Scientist: The target is Hydrophobic W protein from Eubacterium aggregans: MDSQGYDIGVEYKTHVENIGWQDVKSNEELSGTFGQSLRLEAIQISLTGADADKYDIYYQVHAQNYGWLGWGKNGESAGTEGFGYRLEAIKIVVVPKGSDAPAIDSTLLPFYKK

The starting antibody Fv, numbered sequentially along each chain, is: VH: QVQLQESGPGLVKPSETLSLTCTVSGGSISIFFYLWGWIRQPPGKGLEWIGSISNSGSTNYNPSLKSRVTISVDTSKNQFSLKMNSMTAADTAVYYCARAFIIYEIPHNRLLPDYVQYWGQGTLVTVSS VL: QSALTQPPSVSGAPGQRVAISCTGSSANIGGGNDVHWYQQLPRTAPKLLIYGSSSRPSGVPDRFSGSQSGTSASLVITGLQPEDEADYFCQSIDDSLDAAVFGTGTKVTVL

Folding the sequences together gives this model.
């Protein structure tokens, strides 16, 4: 089922190496955050908006030295903390609530903390 | 249910500009975690990415076509468009619009299309005198 | 000159197994980029069949499966059915092109 997200957005937090989890940001700011010269290590993403409760958001990150980690869901951490490993890519999938999660394509957890 | 429909001329003269529009219904083009793409298929041949655009206007183009392609988005009309300059017979193809999920490539701050979830029906564009 | 090469055709009798390869390089599949598969029935738009190398969307029968290893990916159809006669395309990201690329396509013929 496609996203019927007529009134949905996101909130997210990023973890920056040696600084920590940053303040919550929303929506289109995600591209601006990635364009900064900061070493991002992890992310948490949640849906917002009037229709947010009708969907689940999944995200999977490519972490330096780990490769693709498992899928994080609905605000869970994805990436690493304490290793000095950069977030290199993020995949986002939004599905109607109750849908199957994306197939497990990695034996790794979504998040590792040293 | 999301539907995508291509519209535009089916015939374009050599050297002229192709202009196509994709109208999105049953969903919103303003949702930022999708990319909106154009893909073409010459008759009897394979598929070729042309490019994609985010709801905010960030584009990614096939390098071989980049010099003559412009993709744009109009969120108020729930539409996105393709312009392709300097058309030749080799550009004769079925043109599809598409909705894809996003890969965010963080070191380069780029948006790349992951898999295509929804395809339009396709519209044949013939380049002929 | 496609970055992803597929055999032009494969065939099998009903009930049999066929496999379709998608061969790339270190710039795409070998770099760890996912492979997606699309089925294109005659005179129709392509339809998503497999995403993320091995995930099946709702409505796709479990006789379709995907895998990825090294610089190649494979789509396997077991229990081949007459309605599986179609063109099949793989897709991945090519890091050197910084763009999505499709495979050359494979026609599956059911004998």
């Amino acid at each position: 089922m496609d996203s019927q997200g007529y009134d949905i957005g996101v909130e997210y937090k990023t973890h920056v190496e040696n600084i920590g989890w940053q303040d919550v940001k929303s929506n289109e700011e995600l591209s601006g955050t990635f364009g900064q010269s900061l070493r991002l290590e992890a992310i948490q993403i949640s849906l917002t908006g009037a229709d947010a409760d009708k969907y689940d958001i999944y995200y999977q990150v490519h972490a330096q030295n780990y490769g693709w980690l498992g899928w994080g869901k609905n605000g869970e951490s994805a990436g690493t903390e304490g290793f000095g490993y950069r977030l290199e890519a993020i995949k986002i999938v939004v599905v109607p609530k109750g849908s199957d999660a994306p197939a497990i394509d990695s034996t790794l957890l979504p998040f590792y903390k040293k | 249910q999301v539907q995508l429909q291509e519209s535009g001329p089916g015939l374009v003269k050599p050297s002229e500009t192709l202009s196509l529009t994709c109208t999105v219904s049953g969903g919103s083009i303003s949702i930022f975690f999708y990319l909106w793409g154009w893909i073409r298929q010459p008759p009897g041949k394979g598929l070729e990415w042309i490019g994609s655009i985010s709801n905010s206007g960030s584009t990614n183009y096939n390098p071989s076509l980049k010099s003559r392609v412009t993709i744009s988005v109009d969120t108020s009309k729930n539409q996105f468009s393709l312009k392709m300059n300097s058309m030749t017979a080799a550009d004769t193809a079925v043109y599809y619009c598409a909705r894809a999920f996003i890969i965010y490539e963080i070191p380069h701050n780029r948006l790349l299309p992951d898999y295509v979830q929804y395809w339009g029906q396709g519209t044949l564009v013939t380049v002929s005198s | 000159q496609s970055a992803l090469t597929q055999p032009p055709s494969v065939s099998g009798a009903p009930g049999q197994r066929v496999a379709i390869s998608c061969t790339g390089s270190s710039a795409n599949i070998g770099g760890g980029n996912d492979v997606h598969w699309y089925q294109q029935l005659p005179r129709t738009a392509p339809k998503l069949l497999i995403y993320g190398s091995s995930s099946r969307p709702s409505g796709v029968p479990d006789r379709f499966s995907g895998s990825q290893s090294g610089t190649s990916a494979s789509l396997v159809i077991t229990g081949l059915q007459p309605e599986d006669e179609a063109d099949y395309f793989c897709q991945s990201i090519d890091d050197s092109l910084d763009a999505a690329v499709f495979g050359t396509g494979t026609k599956v013929t059911v004998l």

Colleague: All structures and outcomes here are model predictions, untested by experiment.

Scientist: Heavy I31, in CDR-H1, grazes target S3, G5 and I8. Does I to H at position 31 strengthen binding?

Colleague: No, predicted binding stays about the same. The histidine rests against target Y6, perhaps trading one modest contact for another. The starting design remains the reference.

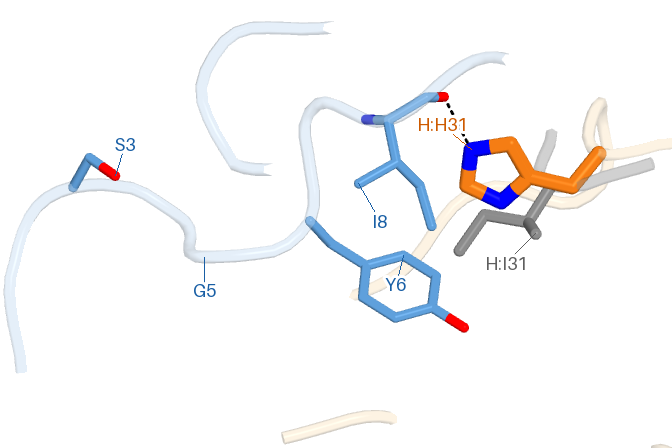
I to H at heavy 31 near target S3, G5, Y6 and I8, with the old side chain gray, the new orange and the target blue. Throughout, dashed lines are the polar contacts of just the one model drawn; the text goes by what most predictions agree on, which may be fewer bonds.

Scientist: Imagine I to V there instead, plus D to V at heavy 114, which brushes target K91. How would affinity compare?

Colleague: Predicted affinity is comparable. The antibody repositions, but both valines touch the target only lightly, so probably little is at stake.

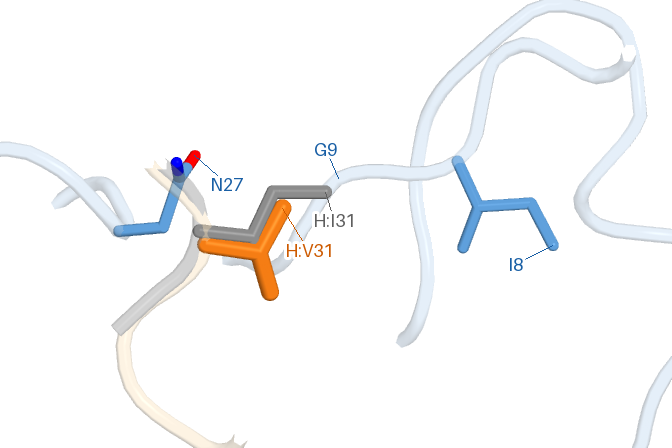
I to V at heavy 31 near target I8, G9 and N27, with the old binder overlaid on the new pose.

Scientist: Heavy Y104, in CDR-H3, contacts target L30, F34 and I92 and hydrogen-bonds backbone to backbone with I90. Light G52 grazes target D105. Evaluate Y to S at heavy 104 with G to N at light 52.

Colleague: A far worse binder is predicted, with no reliable placement on the target. Losing the ring's hydrophobic contacts or crowding the glycine site could contribute, but this candidate cannot separate them.

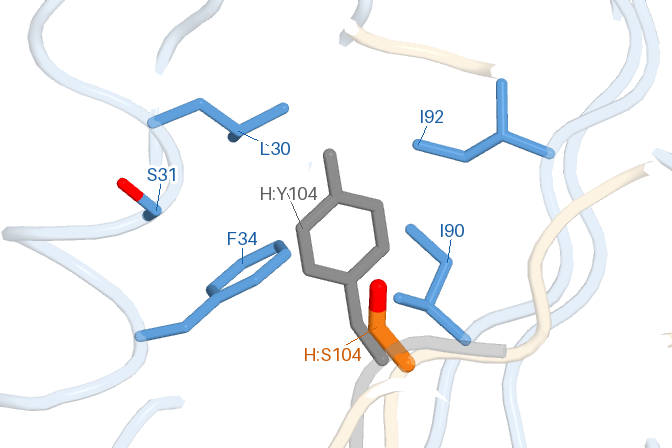
Y to S at heavy 104, with target L30, S31, F34, I90 and I92.

Scientist: Heavy H108 makes no lasting target contact. Would H to Y at position 108 disrupt binding?

Colleague: No, modelled binding looks undisturbed. The tyrosine finds no partner either, which probably explains the tolerance.

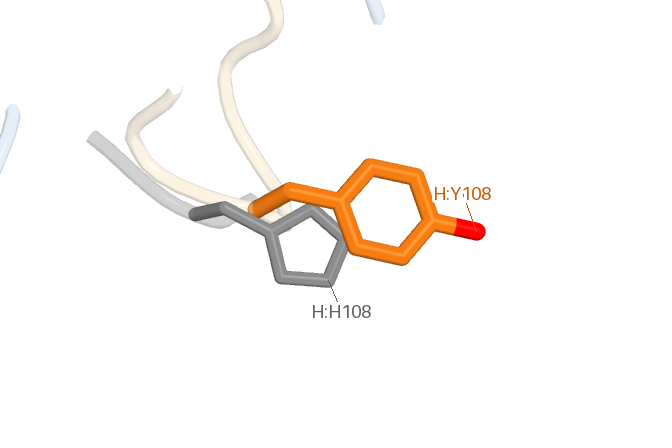
H to Y at heavy 108, with no target residue close enough to draw.

Scientist: Heavy I106 nestles against target F34 and L87 through I90, with a backbone hydrogen bond to E88. How does the antibody fare after I to G at position 106?

Colleague: It is predicted to bind comparably. The packing disappears, but the backbone bond survives, and the antibody resettles with heavy F32 against target Y12, E28 and L30. Those contacts may compensate.

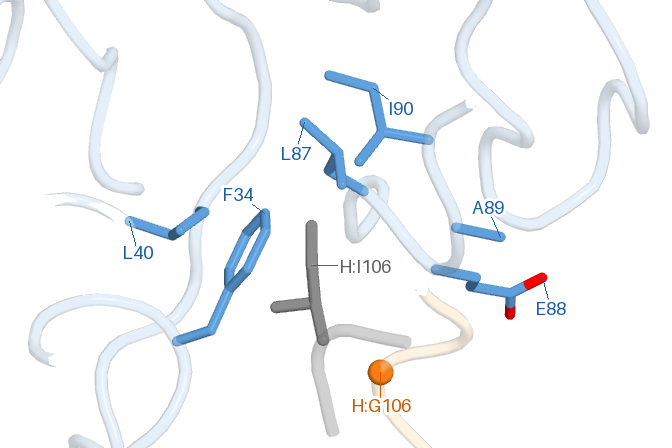
I to G at heavy 106, with target F34, L40 and L87 through I90.

Scientist: Heavy G26 skims target D2 and Q4, while heavy S28 has no regular partner. Do G to N at position 26 and S to T at position 28 strengthen binding?

Colleague: No, computed binding is roughly unchanged. Heavy N26 meets target Y6 and heavy T28 remains unengaged, suggesting this edge contributes little.

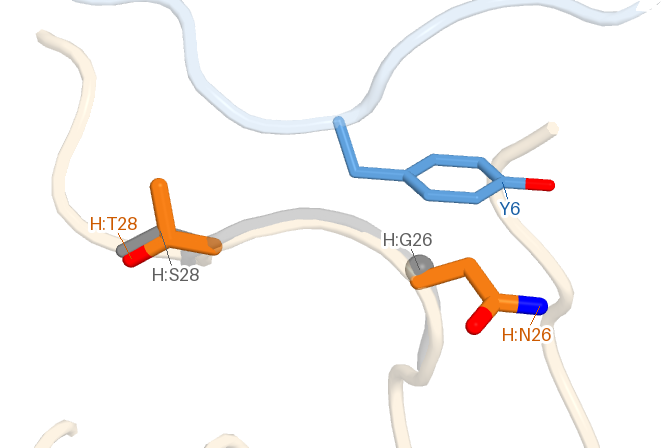
G to N at heavy 26 and S to T at heavy 28, with target Y6 and the old binder overlaid on the new pose.

Scientist: Heavy I102 lightly touches target I90, K91 and I92. Imagine I to P there, with Y to F at heavy 104, beside target L30, F34 and I92. How would affinity compare?

Colleague: Predicted affinity is lower than the reference's. Heavy F104 keeps the backbone bond and contacts target F34, I90 and I92, while heavy P102 loses touch. Proline lacks a backbone NH and may distort the loop along this target strand, though its effect is not isolated.

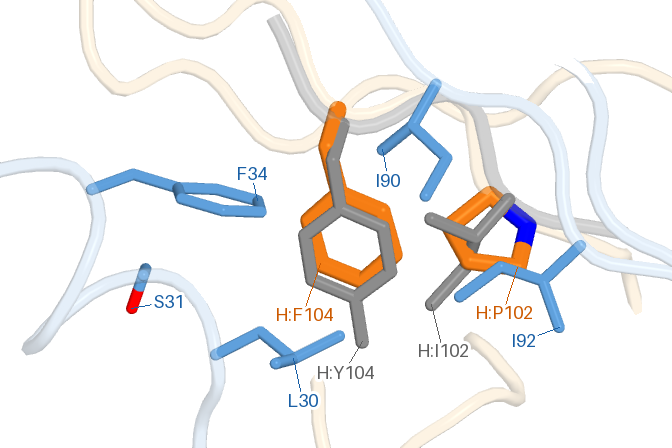
Y to F at heavy 104 and I to P at heavy 102, with target L30, S31, F34, I90 and I92.

Scientist: Heavy S56, in CDR-H2, has no consistent target contact. Evaluate S to T at position 56.

Colleague: Equivalent, by prediction. Threonine also stays unengaged, so its extra methyl apparently adds nothing.

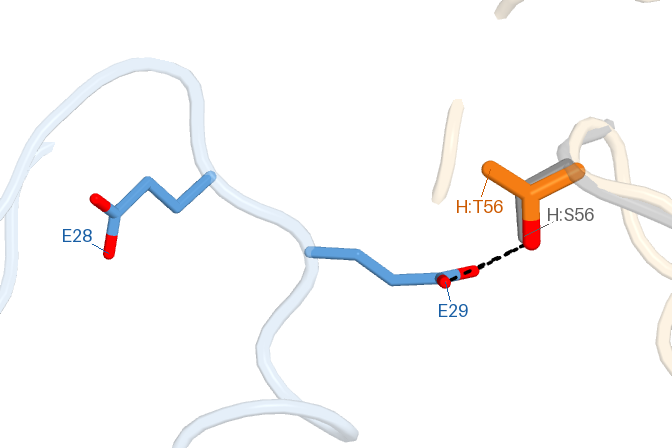
S to T at heavy 56, with target E28 and E29.

Scientist: Take Y to F at heavy 104 again, now with Y to H at heavy 34, which has no stable target contact. Would that disrupt binding?

Colleague: No, predicted binding holds. Heavy H34 stays uninvolved, and heavy F104 again meets target F34, I90 and I92. The hydroxyl at 104 seems dispensable, which casts more suspicion on the earlier proline.

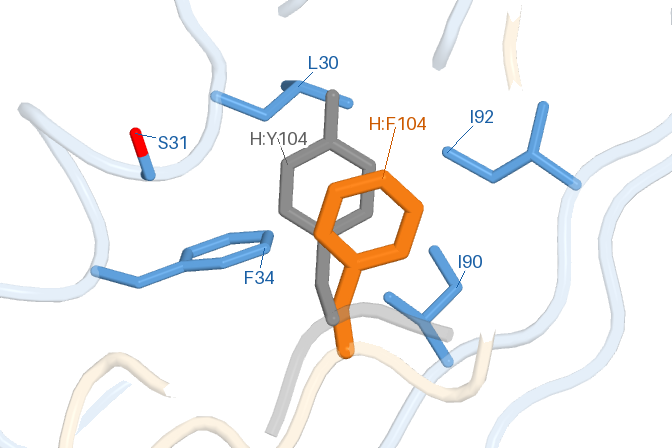
Y to F at heavy 104, with target L30, S31, F34, I90 and I92.

Scientist: Heavy L111 just reaches target S31. Following L to I at position 111, how does binding compare?

Colleague: It is modelled as comparable. Isoleucine loses that faint contact, which presumably mattered little.

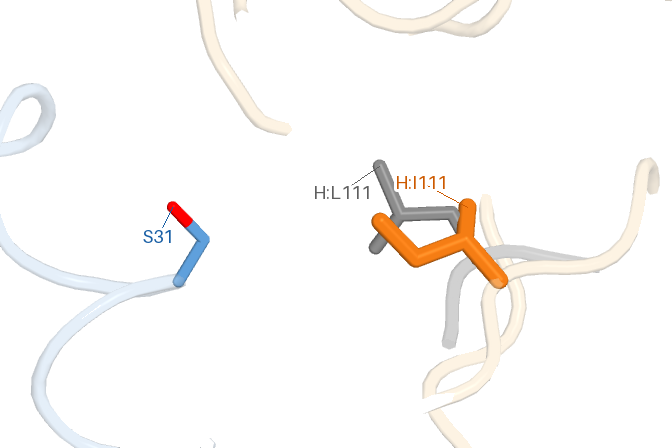
L to I at heavy 111, with target S31.

Scientist: Light D34 forms a salt bridge with target K91 but lies near the negative target D105. Does D to S at position 34 strengthen binding?

Colleague: No, it is predicted to stay about the same. Serine hydrogen-bonds to target K91, and relief from repulsion may offset the lost salt bridge.

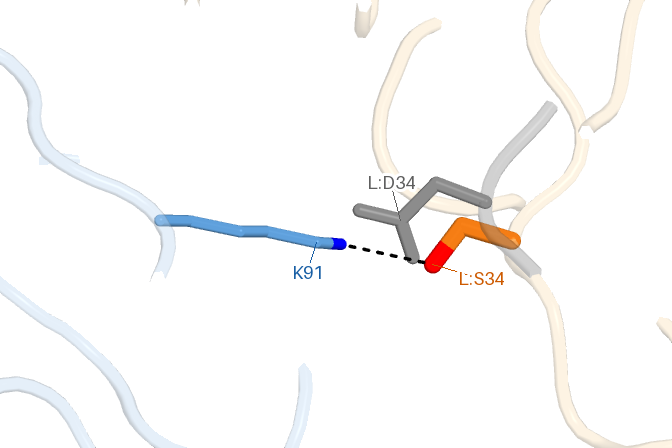
D to S at light 34, with target K91.

Scientist: Light G32 brushes target W68. Imagine only G to S at position 32. How would affinity compare?

Colleague: Expected affinity is roughly unchanged. Serine's contact is just as faint, and there seems to be room for it. The starting design is still the reference.

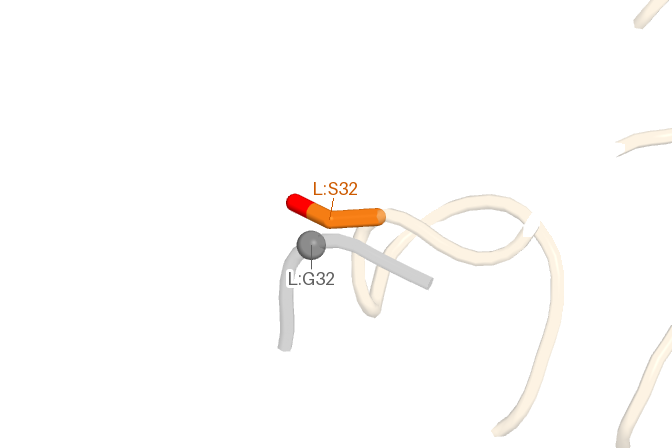
G to S at light 32, with no target residue close enough to draw.

Scientist: Heavy E105 grazes target E88, and heavy Y104 lies against target L30, F34 and I92. Evaluate E to L at position 105 with Y to F at position 104.

Colleague: A better binder is predicted, and both substitutions enter the new reference. Heavy F104 keeps tyrosine's contacts, and heavy L105 skims target E88 and A89. Light Y51 and S58 gain hydrogen bonds to target A101 and D100, respectively. Removing a negative charge beside target E88 plausibly helps, since phenylalanine brought no gain in earlier pairings, but leucine is never tried alone.

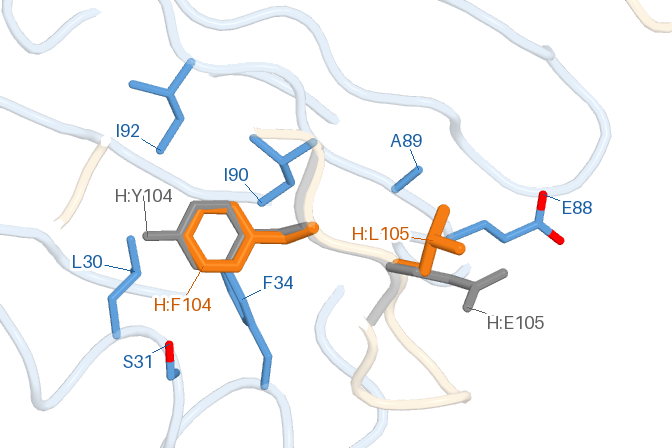
Y to F at heavy 104 and E to L at heavy 105, with target L30, S31, F34, E88, A89, I90 and I92.

Scientist: In this reference, heavy F101 contacts target V93 and V94, and heavy F104 contacts target L30, F34 and I92. Would F to Y at position 101 with F to S at position 104 disrupt binding?

Colleague: No, predicted binding looks undisturbed, and the reference stands. Heavy Y101 retains target V93, while heavy S104 retains target F34 and the backbone bond to I90. The antibody moves, and heavy H108 and N109 gain backbone bonds to target F34, possibly compensating. So the earlier serine candidate's large drop cannot mean that a ring at 104 is always needed.

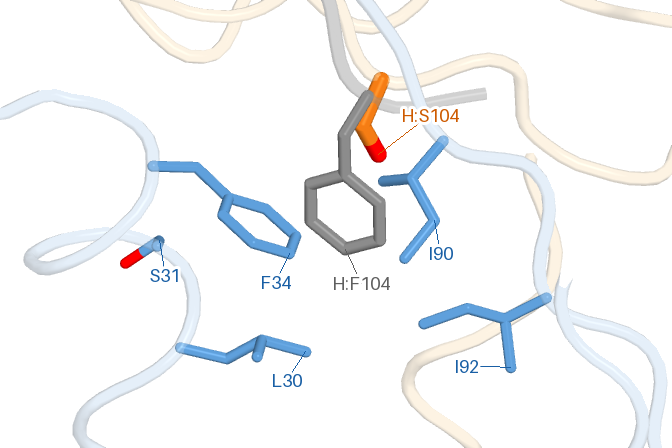
F to S at heavy 104, with target L30, S31, F34, I90 and I92.

Scientist: The reference's heavy F32 sits against target V10, N27 and L30. Following F to L at position 32, how does binding compare?

Colleague: It is predicted to bind better, so the leucine is kept. Heavy L32 contacts target I8 and G9, and its backbone hydrogen-bonds to Y6. As the antibody reseats, heavy S56 bonds to target E29 and heavy I103 meets target W68, while heavy F104 exchanges target L30 and I92 for S31. The smaller, still hydrophobic side chain may permit a better overall fit.

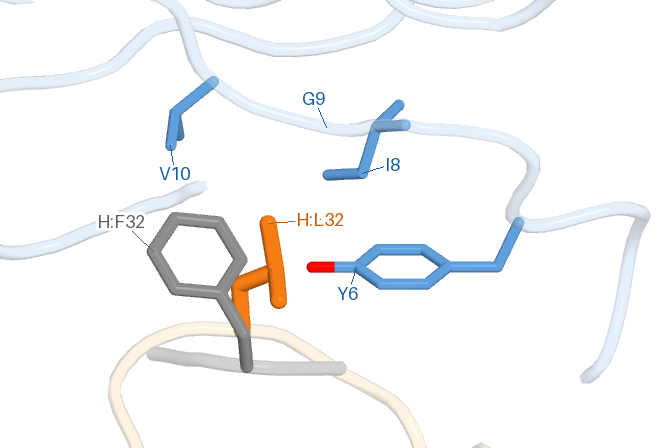
F to L at heavy 32 near target Y6, I8, G9 and V10, with the old binder overlaid on the new pose.

Scientist: Which design is best overall?

Colleague: That last candidate, carrying heavy L32, F104 and L105. It is predicted to bind far better than the start, with a confidently modelled interface: VH: QVQLQESGPGLVKPSETLSLTCTVSGGSISILFYLWGWIRQPPGKGLEWIGSISNSGSTNYNPSLKSRVTISVDTSKNQFSLKMNSMTAADTAVYYCARAFIIFLIPHNRLLPDYVQYWGQGTLVTVSS VL: QSALTQPPSVSGAPGQRVAISCTGSSANIGGGNDVHWYQQLPRTAPKLLIYGSSSRPSGVPDRFSGSQSGTSASLVITGLQPEDEADYFCQSIDDSLDAAVFGTGTKVTVL

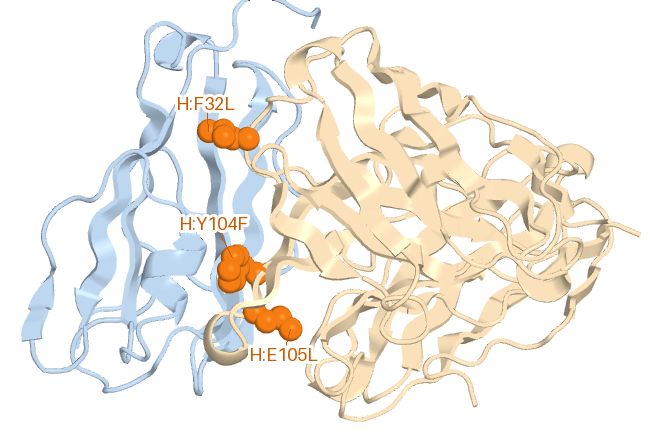
The final complex, target pale blue and binder pale orange, with changed side chains as orange spheres.

Scientist: What does this target want from a binder?

Colleague: The predictions favor hydrophobic side chains along its strands, supported by backbone pairing. Heavy L32 and F33 cover target I8 through V10, I57, I92 and V94, with leucine preferred to phenylalanine at 32. Heavy 101 through 107 follow target L87 through V93, with backbone bonds from heavy 104 to target I90 and heavy 106 to target E88. Those bonds persist even where smaller side chains are tolerated. Heavy 105 appears to prefer leucine to an acid, and target K91 suits acidic or hydrogen-bonding partners at light 34, joined in the final design by heavy D114.

The predictions argue against proline at heavy 102, and against combining serine at heavy 104 with asparagine at light 52, although both warnings come from paired substitutions.